# A minibinder against a TetR family transcriptional regulator

Target, a TetR family transcriptional regulator or one domain of it: MTKAIKHDRQAAIQKATYLFWEKGFHATSMRNLHDVTDMHPGSIYASFGSKEGLFKASLHCYADASRQLLASCVEESSSPLEALKTFVNRVVVEYRESSPSGMCMLVKTVAELTEENAELLAEAKQLLSQVEDLFADLLAQAQACGEIDPSRDPRRLARVLQMQLMGLRAYTRANDNMEQVNELIGDVFAGLH

Starting binder, 63 residues: MTYRELLALLRSLRDRDPNIARAERKLASLDDDGSEELERAIERAVAILWFAQGITTDYARKQ

The predicted pose of the binder on its target:
């Protein structure tokens, strides 16, 4: 009942999110949004308040989808460190060509927006920090099960992993040799010991 | 989207992406009983489909 109503609205948000991920905030028009969501601008305004409101919902949609993807990696993997490596491989290699921009939407948003969009910029930064928190939690679990030196700071390791993931995704736009990319992923995870 | 609709969609696309195939097997293993386990499996399957859509959408449009 509530799930069915939420499902229809969520489907519109998911389509808008894919478009915003591809084109960015500024280059996406209300007409573009109408075309992918089947909501004319008046309906978008009524439901979300503004283009900014829909973009904010889209940032959360992306972050939640990323969380669910990471959770699926955790379920299928034998260890926390393997789960992280599977997640990185999935977003860097497996879904590289299905990604509309090749980049994390949150990172792309932080790179696109200025202080003229301070609320959206802050929202993207907060969501990016929440992704990093998830990495830190898994790295701490990897320490607890003996995969990583327990004396290392899992928060710092998560910051390094986040930075390296940004670099890996950007790098695959310049180098499509997936053997070399897989070697780099291996180097990233070898450094987490 | 209903449990049955989602499961049918996963089945139609599972040959294209091993992650879709894993999501289909997980969802198919659960009863449509409104449980938290079912809800989590649904959420994960939807996320996987969303990330895979560049792979699956182009094929569907060609058909």
């Amino acid at each position: 009942m509530t799930k069915a109503i939420k499902h229809d609205r969520q489907a519109a948000i998911q389509k808008a999110t894919y478009l915003f991920w591809e084109k960015g905030f500024h280059a996406t028009s209300m007409r573009n949004l109408h075309d992918v969501t089947d909501m004319h601008p008046g309906s978008i305004y009524a439901s979300f308040g503004s283009k900014e409101g829909l973009f904010k919902a889209s940032l959360h949609c992306y972050a939640d989808a990323s969380r669910q993807l990471l959770a699926s990696c955790v379920e299928e993997s034998s260890s926390p460190l393997e789960a992280l490596k599977t997640f990185v491989n999935r977003v860097v290699v497996e879904y590289r060509e299905s990604s509309p921009s090749g980049m994390c939407m949150l990172v792309k948003t932080v790179a696109e927006l200025t202080e003229e969009n301070a609320e959206l910029l802050a929202e993207a930064k907060q969501l990016l920090s929440q992704v990093e928190d998830l990495f830190a939690d898994l790295l701490a679990q990897a320490q607890a099960c003996g995969e990583i030196d327990p004396s290392r700071d899992p928060r710092r390791l998560a910051r390094v992993l986040q930075m390296q993931l940004m670099g890996l995704r950007a790098y695959t736009r310049a180098n499509d040799n997936m053997e070399q990319v897989n070697e780099l992923i291996g180097d990233v995870f070898a450094g987490l010991h | 989207m209903t449990y049955r609709e989602l499961l049918a969609l996963l089945r139609s696309l599972r040959d294209r992406d091993p992650n879709i195939a894993r999501a289909e097997r997980k969802l198919a293993s659960l009863d449509d009983d409104g449980s938290e386990e079912l809800e989590r499996a649904i959420e994960r399957a939807v996320a996987i489909l969303w990330f895979a859509q560049g792979i699956t959408t182009d094929y569907a449009r060609k058909q």

The site was mostly helical. Target Y18, W21, Y62, A65, L69 and Y95 formed a largely hydrophobic patch, bordered by polar residues such as Q68, E75, R90 and S98, with D8, Q10, Q14 and K15 toward the target's N-terminus. The binder met it mainly through helix 3, the start of helix 2 and nearby loops.

Nothing here was measured: all structures and binding effects were computational predictions. Each variant carried mutations in the binder and was compared with the parent sequence, the best design up to that point.

## Helix 3 and the aromatic patch

The E43Q+Q53Y variant likely engaged the target more tightly, and it became the parent sequence. Both positions lay in helix 3. E43 had only grazed target Q68, whereas Q43, whose amide can both donate and accept, hydrogen-bonded to it. Q53 had rested against target Y18, while Y53 lay against target S98. The backbone hydrogen bond to that serine also passed from binder F51 to A52. Either mutation, or both, could have produced the gain.

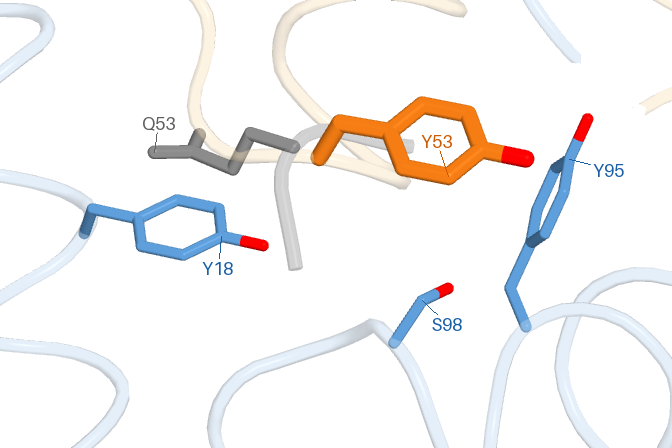
Q53Y near target Y18, Y95 and S98, with the old side chain gray, the new one orange and target residues blue. Throughout, dashed lines are the polar contacts of just the one model drawn; only those that persist from model to model count as bonds in the text.

For W50→H, the model predicted severely impaired binding. W50, in helix 3, had hydrogen-bonded to the backbone of target Q14 and nestled among target Q14, T17, Y18, W21, C61, Y62 and A65. With histidine, the binder could not be placed reliably. The smaller, more polar ring probably could not fill a pocket that suited an indole.

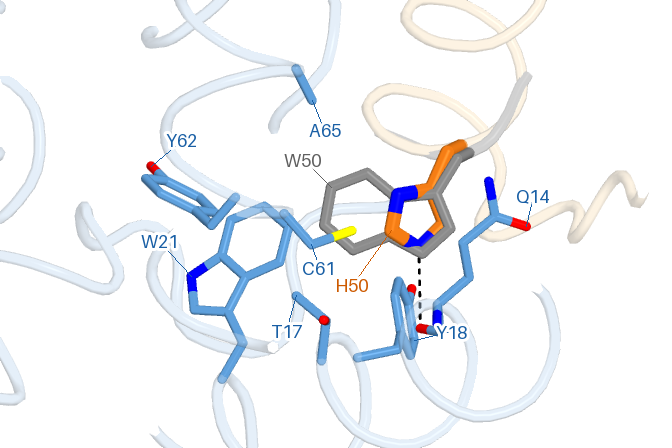
W50→H among target Q14, T17, Y18, W21, C61, Y62 and A65.

Following R44→N, the binder was expected to bind much more weakly. From helix 3, the arginine had formed a salt bridge with target E75, a hydrogen bond with target Q68 and contacts with target A71 and S72. Asparagine kept only the S72 contact, presumably lacking the reach and the head group for the rest. Binder D17 also lost its hydrogen bond to target Y95.

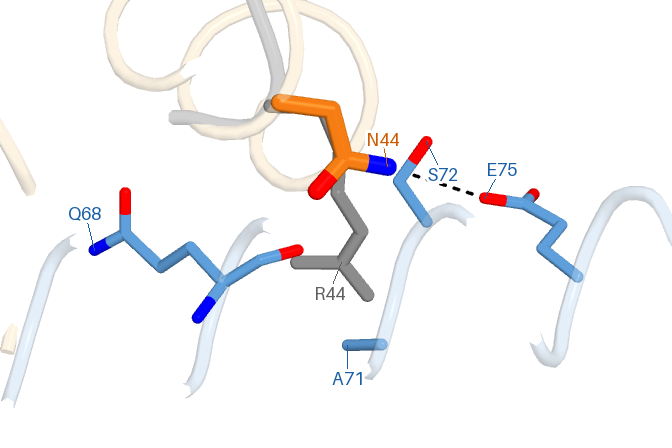
R44→N beside target Q68, A71, S72 and E75.

A52→D likely left the binder far looser than the parent sequence. This helix 3 alanine had sat against target Y95, with its backbone hydrogen-bonded to target S98. The aspartate variant gave no dependable model of the complex. A carboxylate is costly to remove from water, and it probably fitted poorly where a methyl group had met an aromatic ring.

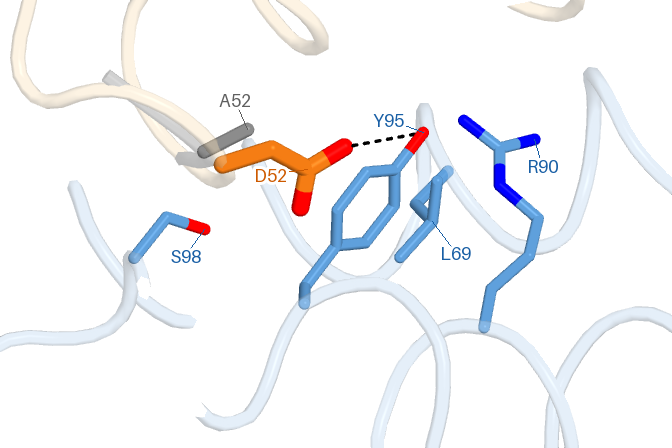
A52→D near target L69, R90, Y95 and S98.

With F51→L, predicted affinity fell below that of the parent sequence. The phenyl ring had reached from helix 3 to target W21, Y62, L69, V91 and Y95. Leucine kept W21 and L69, and added target A65 and a backbone hydrogen bond to target S98, but lost the other three. A smaller hydrophobic side chain apparently held the pose without spanning the whole patch.

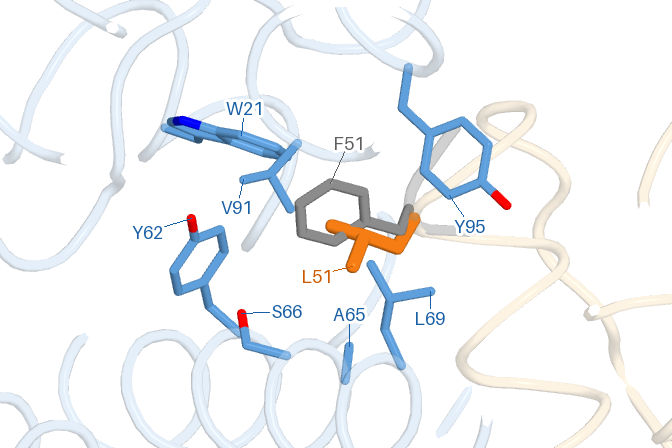
F51→L among target W21, Y62, A65, S66, L69, V91 and Y95.

## The loops and the polar rim

The D17→N variant's hold on the target likely weakened sharply. D17, in the loop before helix 2, had touched target Y95 and hydrogen-bonded to it. Asparagine made no lasting contact, and binder F51 slipped away from target V91. As the two side chains are similar in size, the carboxylate's greater strength as an acceptor for the tyrosine hydroxyl may have been what mattered.

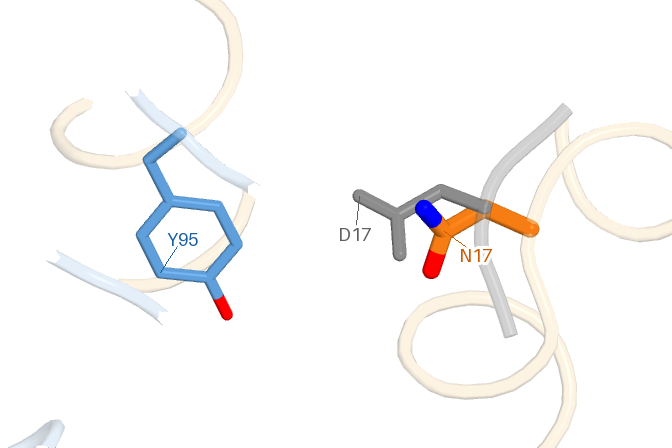
D17→N beside target Y95.

Modelling of T56→Q indicated greatly impaired binding. T56, in the C-terminal loop, had lain against target Q14 and K15, and no credible pose emerged with glutamine. The short, branched threonine may have fitted close to the target helix where a longer side chain could not, or it may have helped shape the loop.

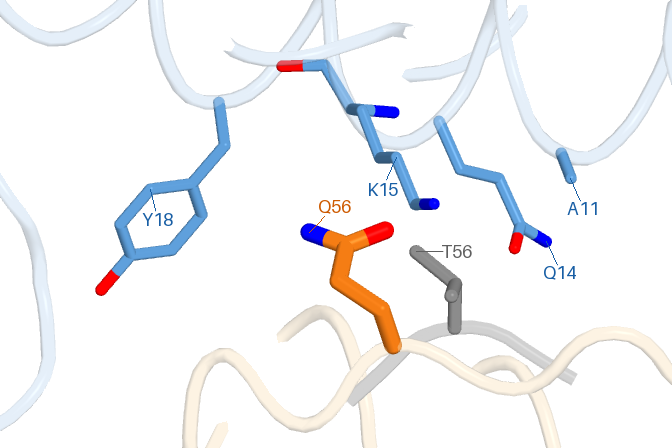
T56→Q near target A11, Q14, K15 and Y18.

After L38V+Q43E, the binder was predicted to bind more weakly. Neither leucine nor valine at helix 3 position 38 made steady contact with the target. Restoring the original glutamate at 43 removed the hydrogen bond to target Q68, and binder R44 lost touch with target A71. This was consistent with a useful role for Q43, although valine could also have disturbed the binder's own helix.

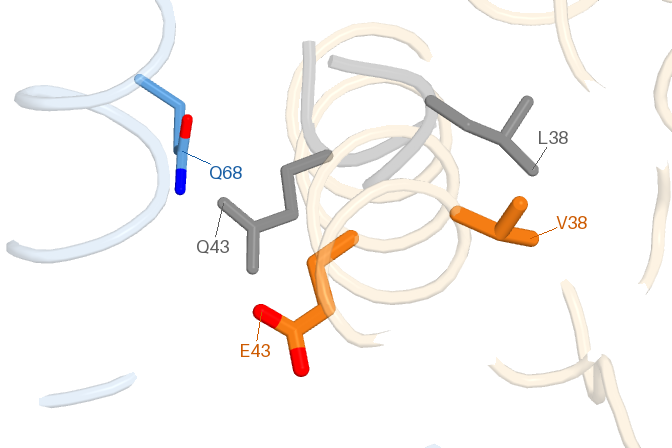
L38V+Q43E, with target Q68 drawn.

R44→K likely made the binder much looser than the parent sequence. Lysine preserved the salt bridge to target E75 but lost the hydrogen bond to target Q68 and the contacts with target A71 and S72. Positive charge alone therefore seemed insufficient. Together with the asparagine result, this suggested a need for arginine's long side chain and broad guanidinium group, which can serve several partners at once.

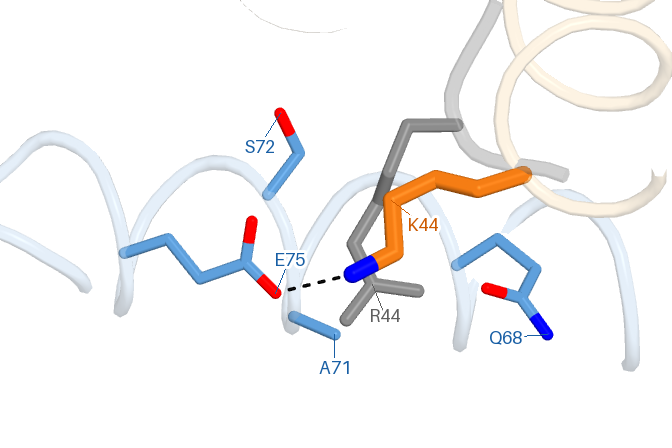
R44→K beside target Q68, A71, S72 and E75.

## Helix 3 and the C-terminal loop

For G54M+R61N, computed affinity was lower than the parent's. Both positions lay in the C-terminal loop. M54 kept glycine's backbone hydrogen bond to target Y18 and added contacts with Y18 and target S98, while position 61 had no steady partner before or after. However, binder F51 lost target W21, and binder N19 lost its hydrogen bond to target E94. Glycine's flexibility may have suited the exit from helix 3, but the two mutations could not be separated.

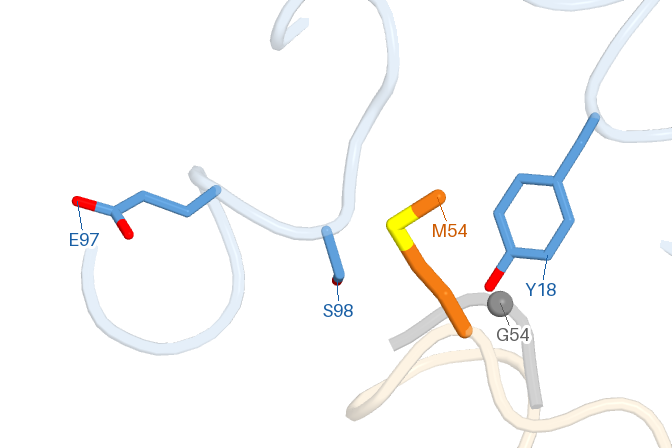
G54→M near target Y18, E97 and S98.

The Y53V+A60E variant likely engaged the target far less well. Valine only brushed target S98, where tyrosine had rested against it. In the loop, A60 had skimmed target Q10, and E60 instead skimmed target D8, a like charge. The pose shifted, and binder N19 traded its contacts with target R90 and E94 for a hydrogen bond to target S72. Lost bulk, valine's poor fit in helices or charge repulsion could each have contributed.

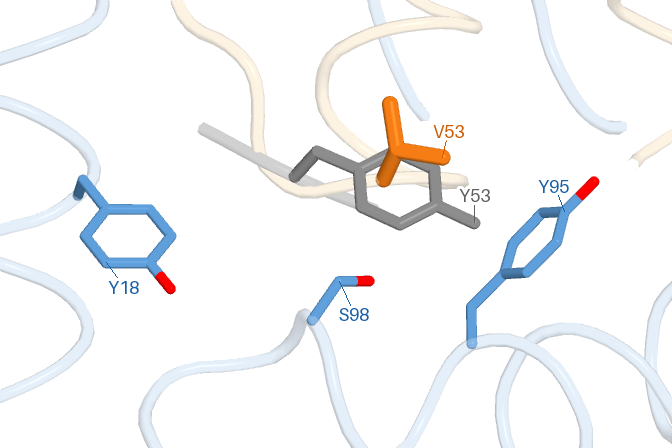
Y53→V near target Y18, Y95 and S98.

The model predicted heavily impaired binding for A47W+F51M. In helix 3, A47 had fitted against target A65 and Q68, while F51 had spanned the hydrophobic patch. The variant yielded no trustworthy pose. Tryptophan may have been too large for the alanine's space, and methionine, like leucine, lacked the aromatic ring, but the loss could not be assigned to either.

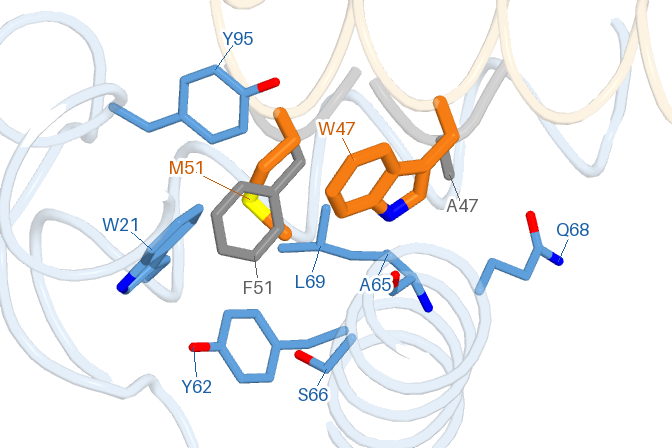
A47W+F51M among target W21, Y62, A65, S66, Q68, L69 and Y95.

Following T57→E, the binder was expected to bind more strongly, and this variant became the parent sequence. The loop threonine had hardly touched target Q14. Glutamate lay against target Q10 and made a backbone hydrogen bond to Q14. Further along, binder D58 gained a contact with target A11 and a salt bridge to target K15, and binder R61 paired with target D8. E57 formed no salt bridge itself, so it probably helped by settling the loop where its neighbours could meet opposite charges.

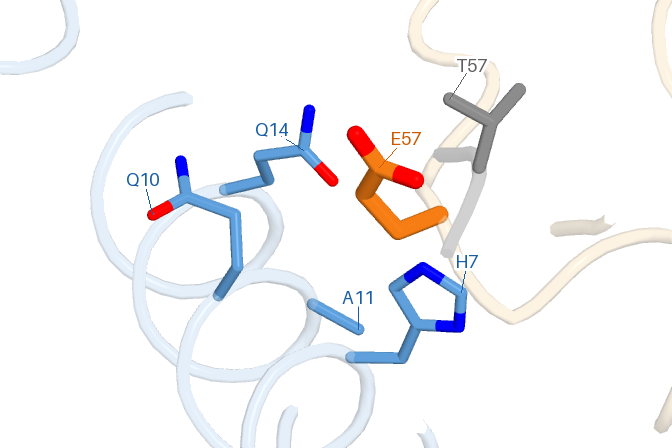
T57→E near target H7, Q10, A11 and Q14.

## The periphery

L38A+Y59E likely left the binder far looser than the parent sequence. Neither the helix position nor the loop position had a steady target partner, before or after. Yet binder F51 lost its contact with target W21 and its backbone hydrogen bond to target Y18, and binder N19 lost its bond to target E94. The effect seemed indirect, perhaps because two large side chains had supported the binder's own structure.

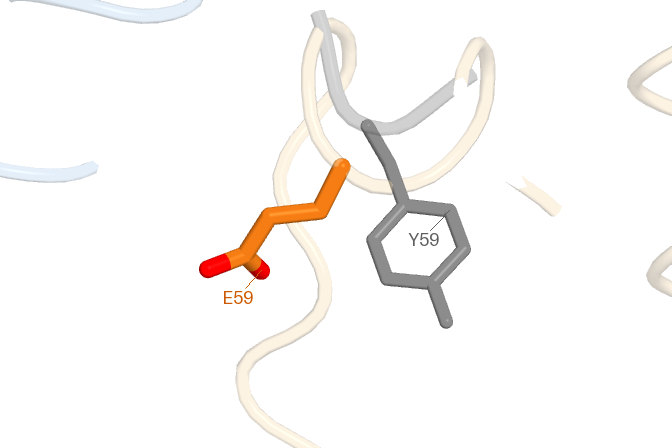
Y59→E, with no target residue close enough to be drawn.

With D15S+L38A, predicted affinity declined. Position 15, in helix 1, and position 38 both stayed out of steady contact with the target, and the interface offered no explanation. Every variant that shortened L38 had fared worse, hinting at a structural role, but each had also carried a second mutation.

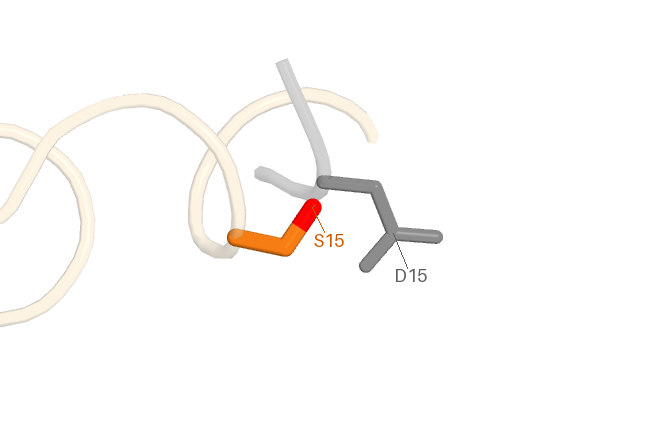
D15→S, with no target residue close enough to be drawn.

The L30→A variant's engagement with the target likely stayed about the same, and the parent sequence was kept. Neither side chain at this loop position made lasting contact with the target. Binder I48 picked up a contact with target Y95, with no evident benefit.

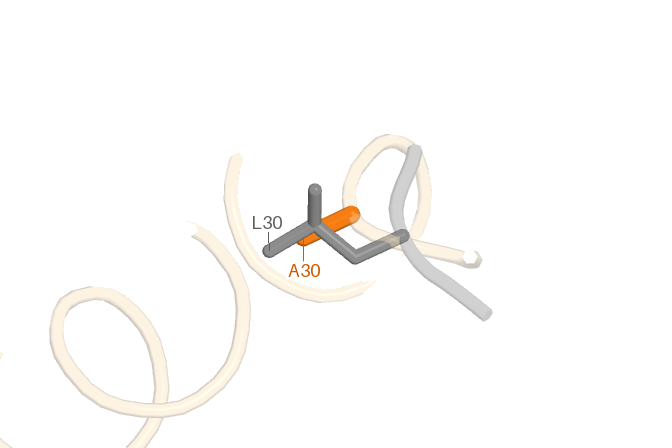
L30→A, with no target residue near enough to be shown.

For D32→A, modelled binding was essentially unaltered, and the mutation was not carried forward. Neither aspartate nor alanine had a steady target partner from this loop, so the charge was probably dispensable for binding.

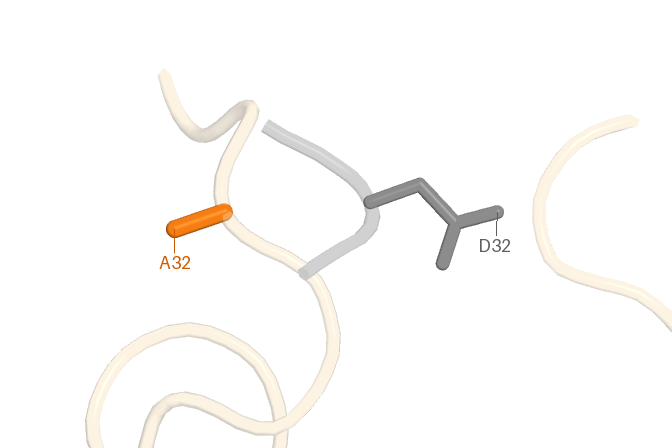
D32→A, with the old binder laid onto the new pose and no target residue close enough to be drawn.

## The whole interface

The best design carried E43Q+Q53Y+T57E: MTYRELLALLRSLRDRDPNIARAERKLASLDDDGSEELERAIQRAVAILWFAYGITEDYARKQ

It was predicted to bind far better than the starting binder, with a confidently modelled interface.

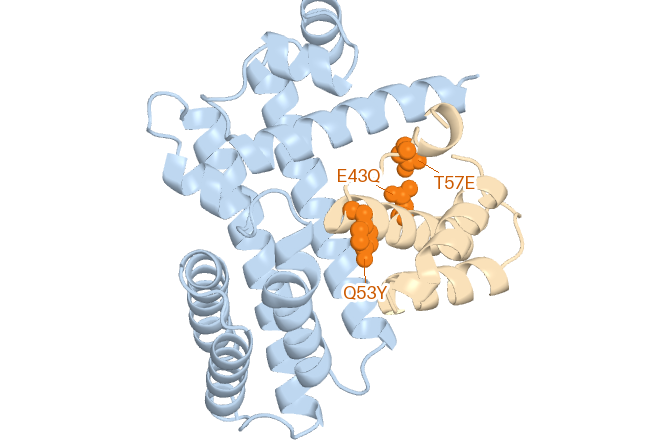
The final complex, with the target pale blue, the binder pale orange and side chains that differ from the start as orange spheres.

The predictions favored an aromatic core on the binder: tryptophan at 50 for the pocket around target Y18, W21 and Y62, and phenylalanine at 51 reaching to target V91 and Y95. Alanine suited the flanking positions 52 and, less certainly, 47. At the rim, they favored arginine at 44 for target Q68 and E75, and aspartate at 17 for target Y95. Binder N19, never mutated, hydrogen-bonded to target R90, E94 and Y95. Q43 and Y53 helped as a pair, although neither showed a steady contact in the final model.

In the C-terminal loop, the predictions favored threonine at 56 and glutamate at 57, with binder D58 and R61 facing target K15 and D8. They disfavored smaller side chains at 50 or 51, a carboxylate at 52, glutamine at 56, and even the conservative swaps R44→K and D17→N. Binder positions 30 and 32 tolerated alanine, but the variants involving L38 suggested caution even with residues that make no steady contact with the target.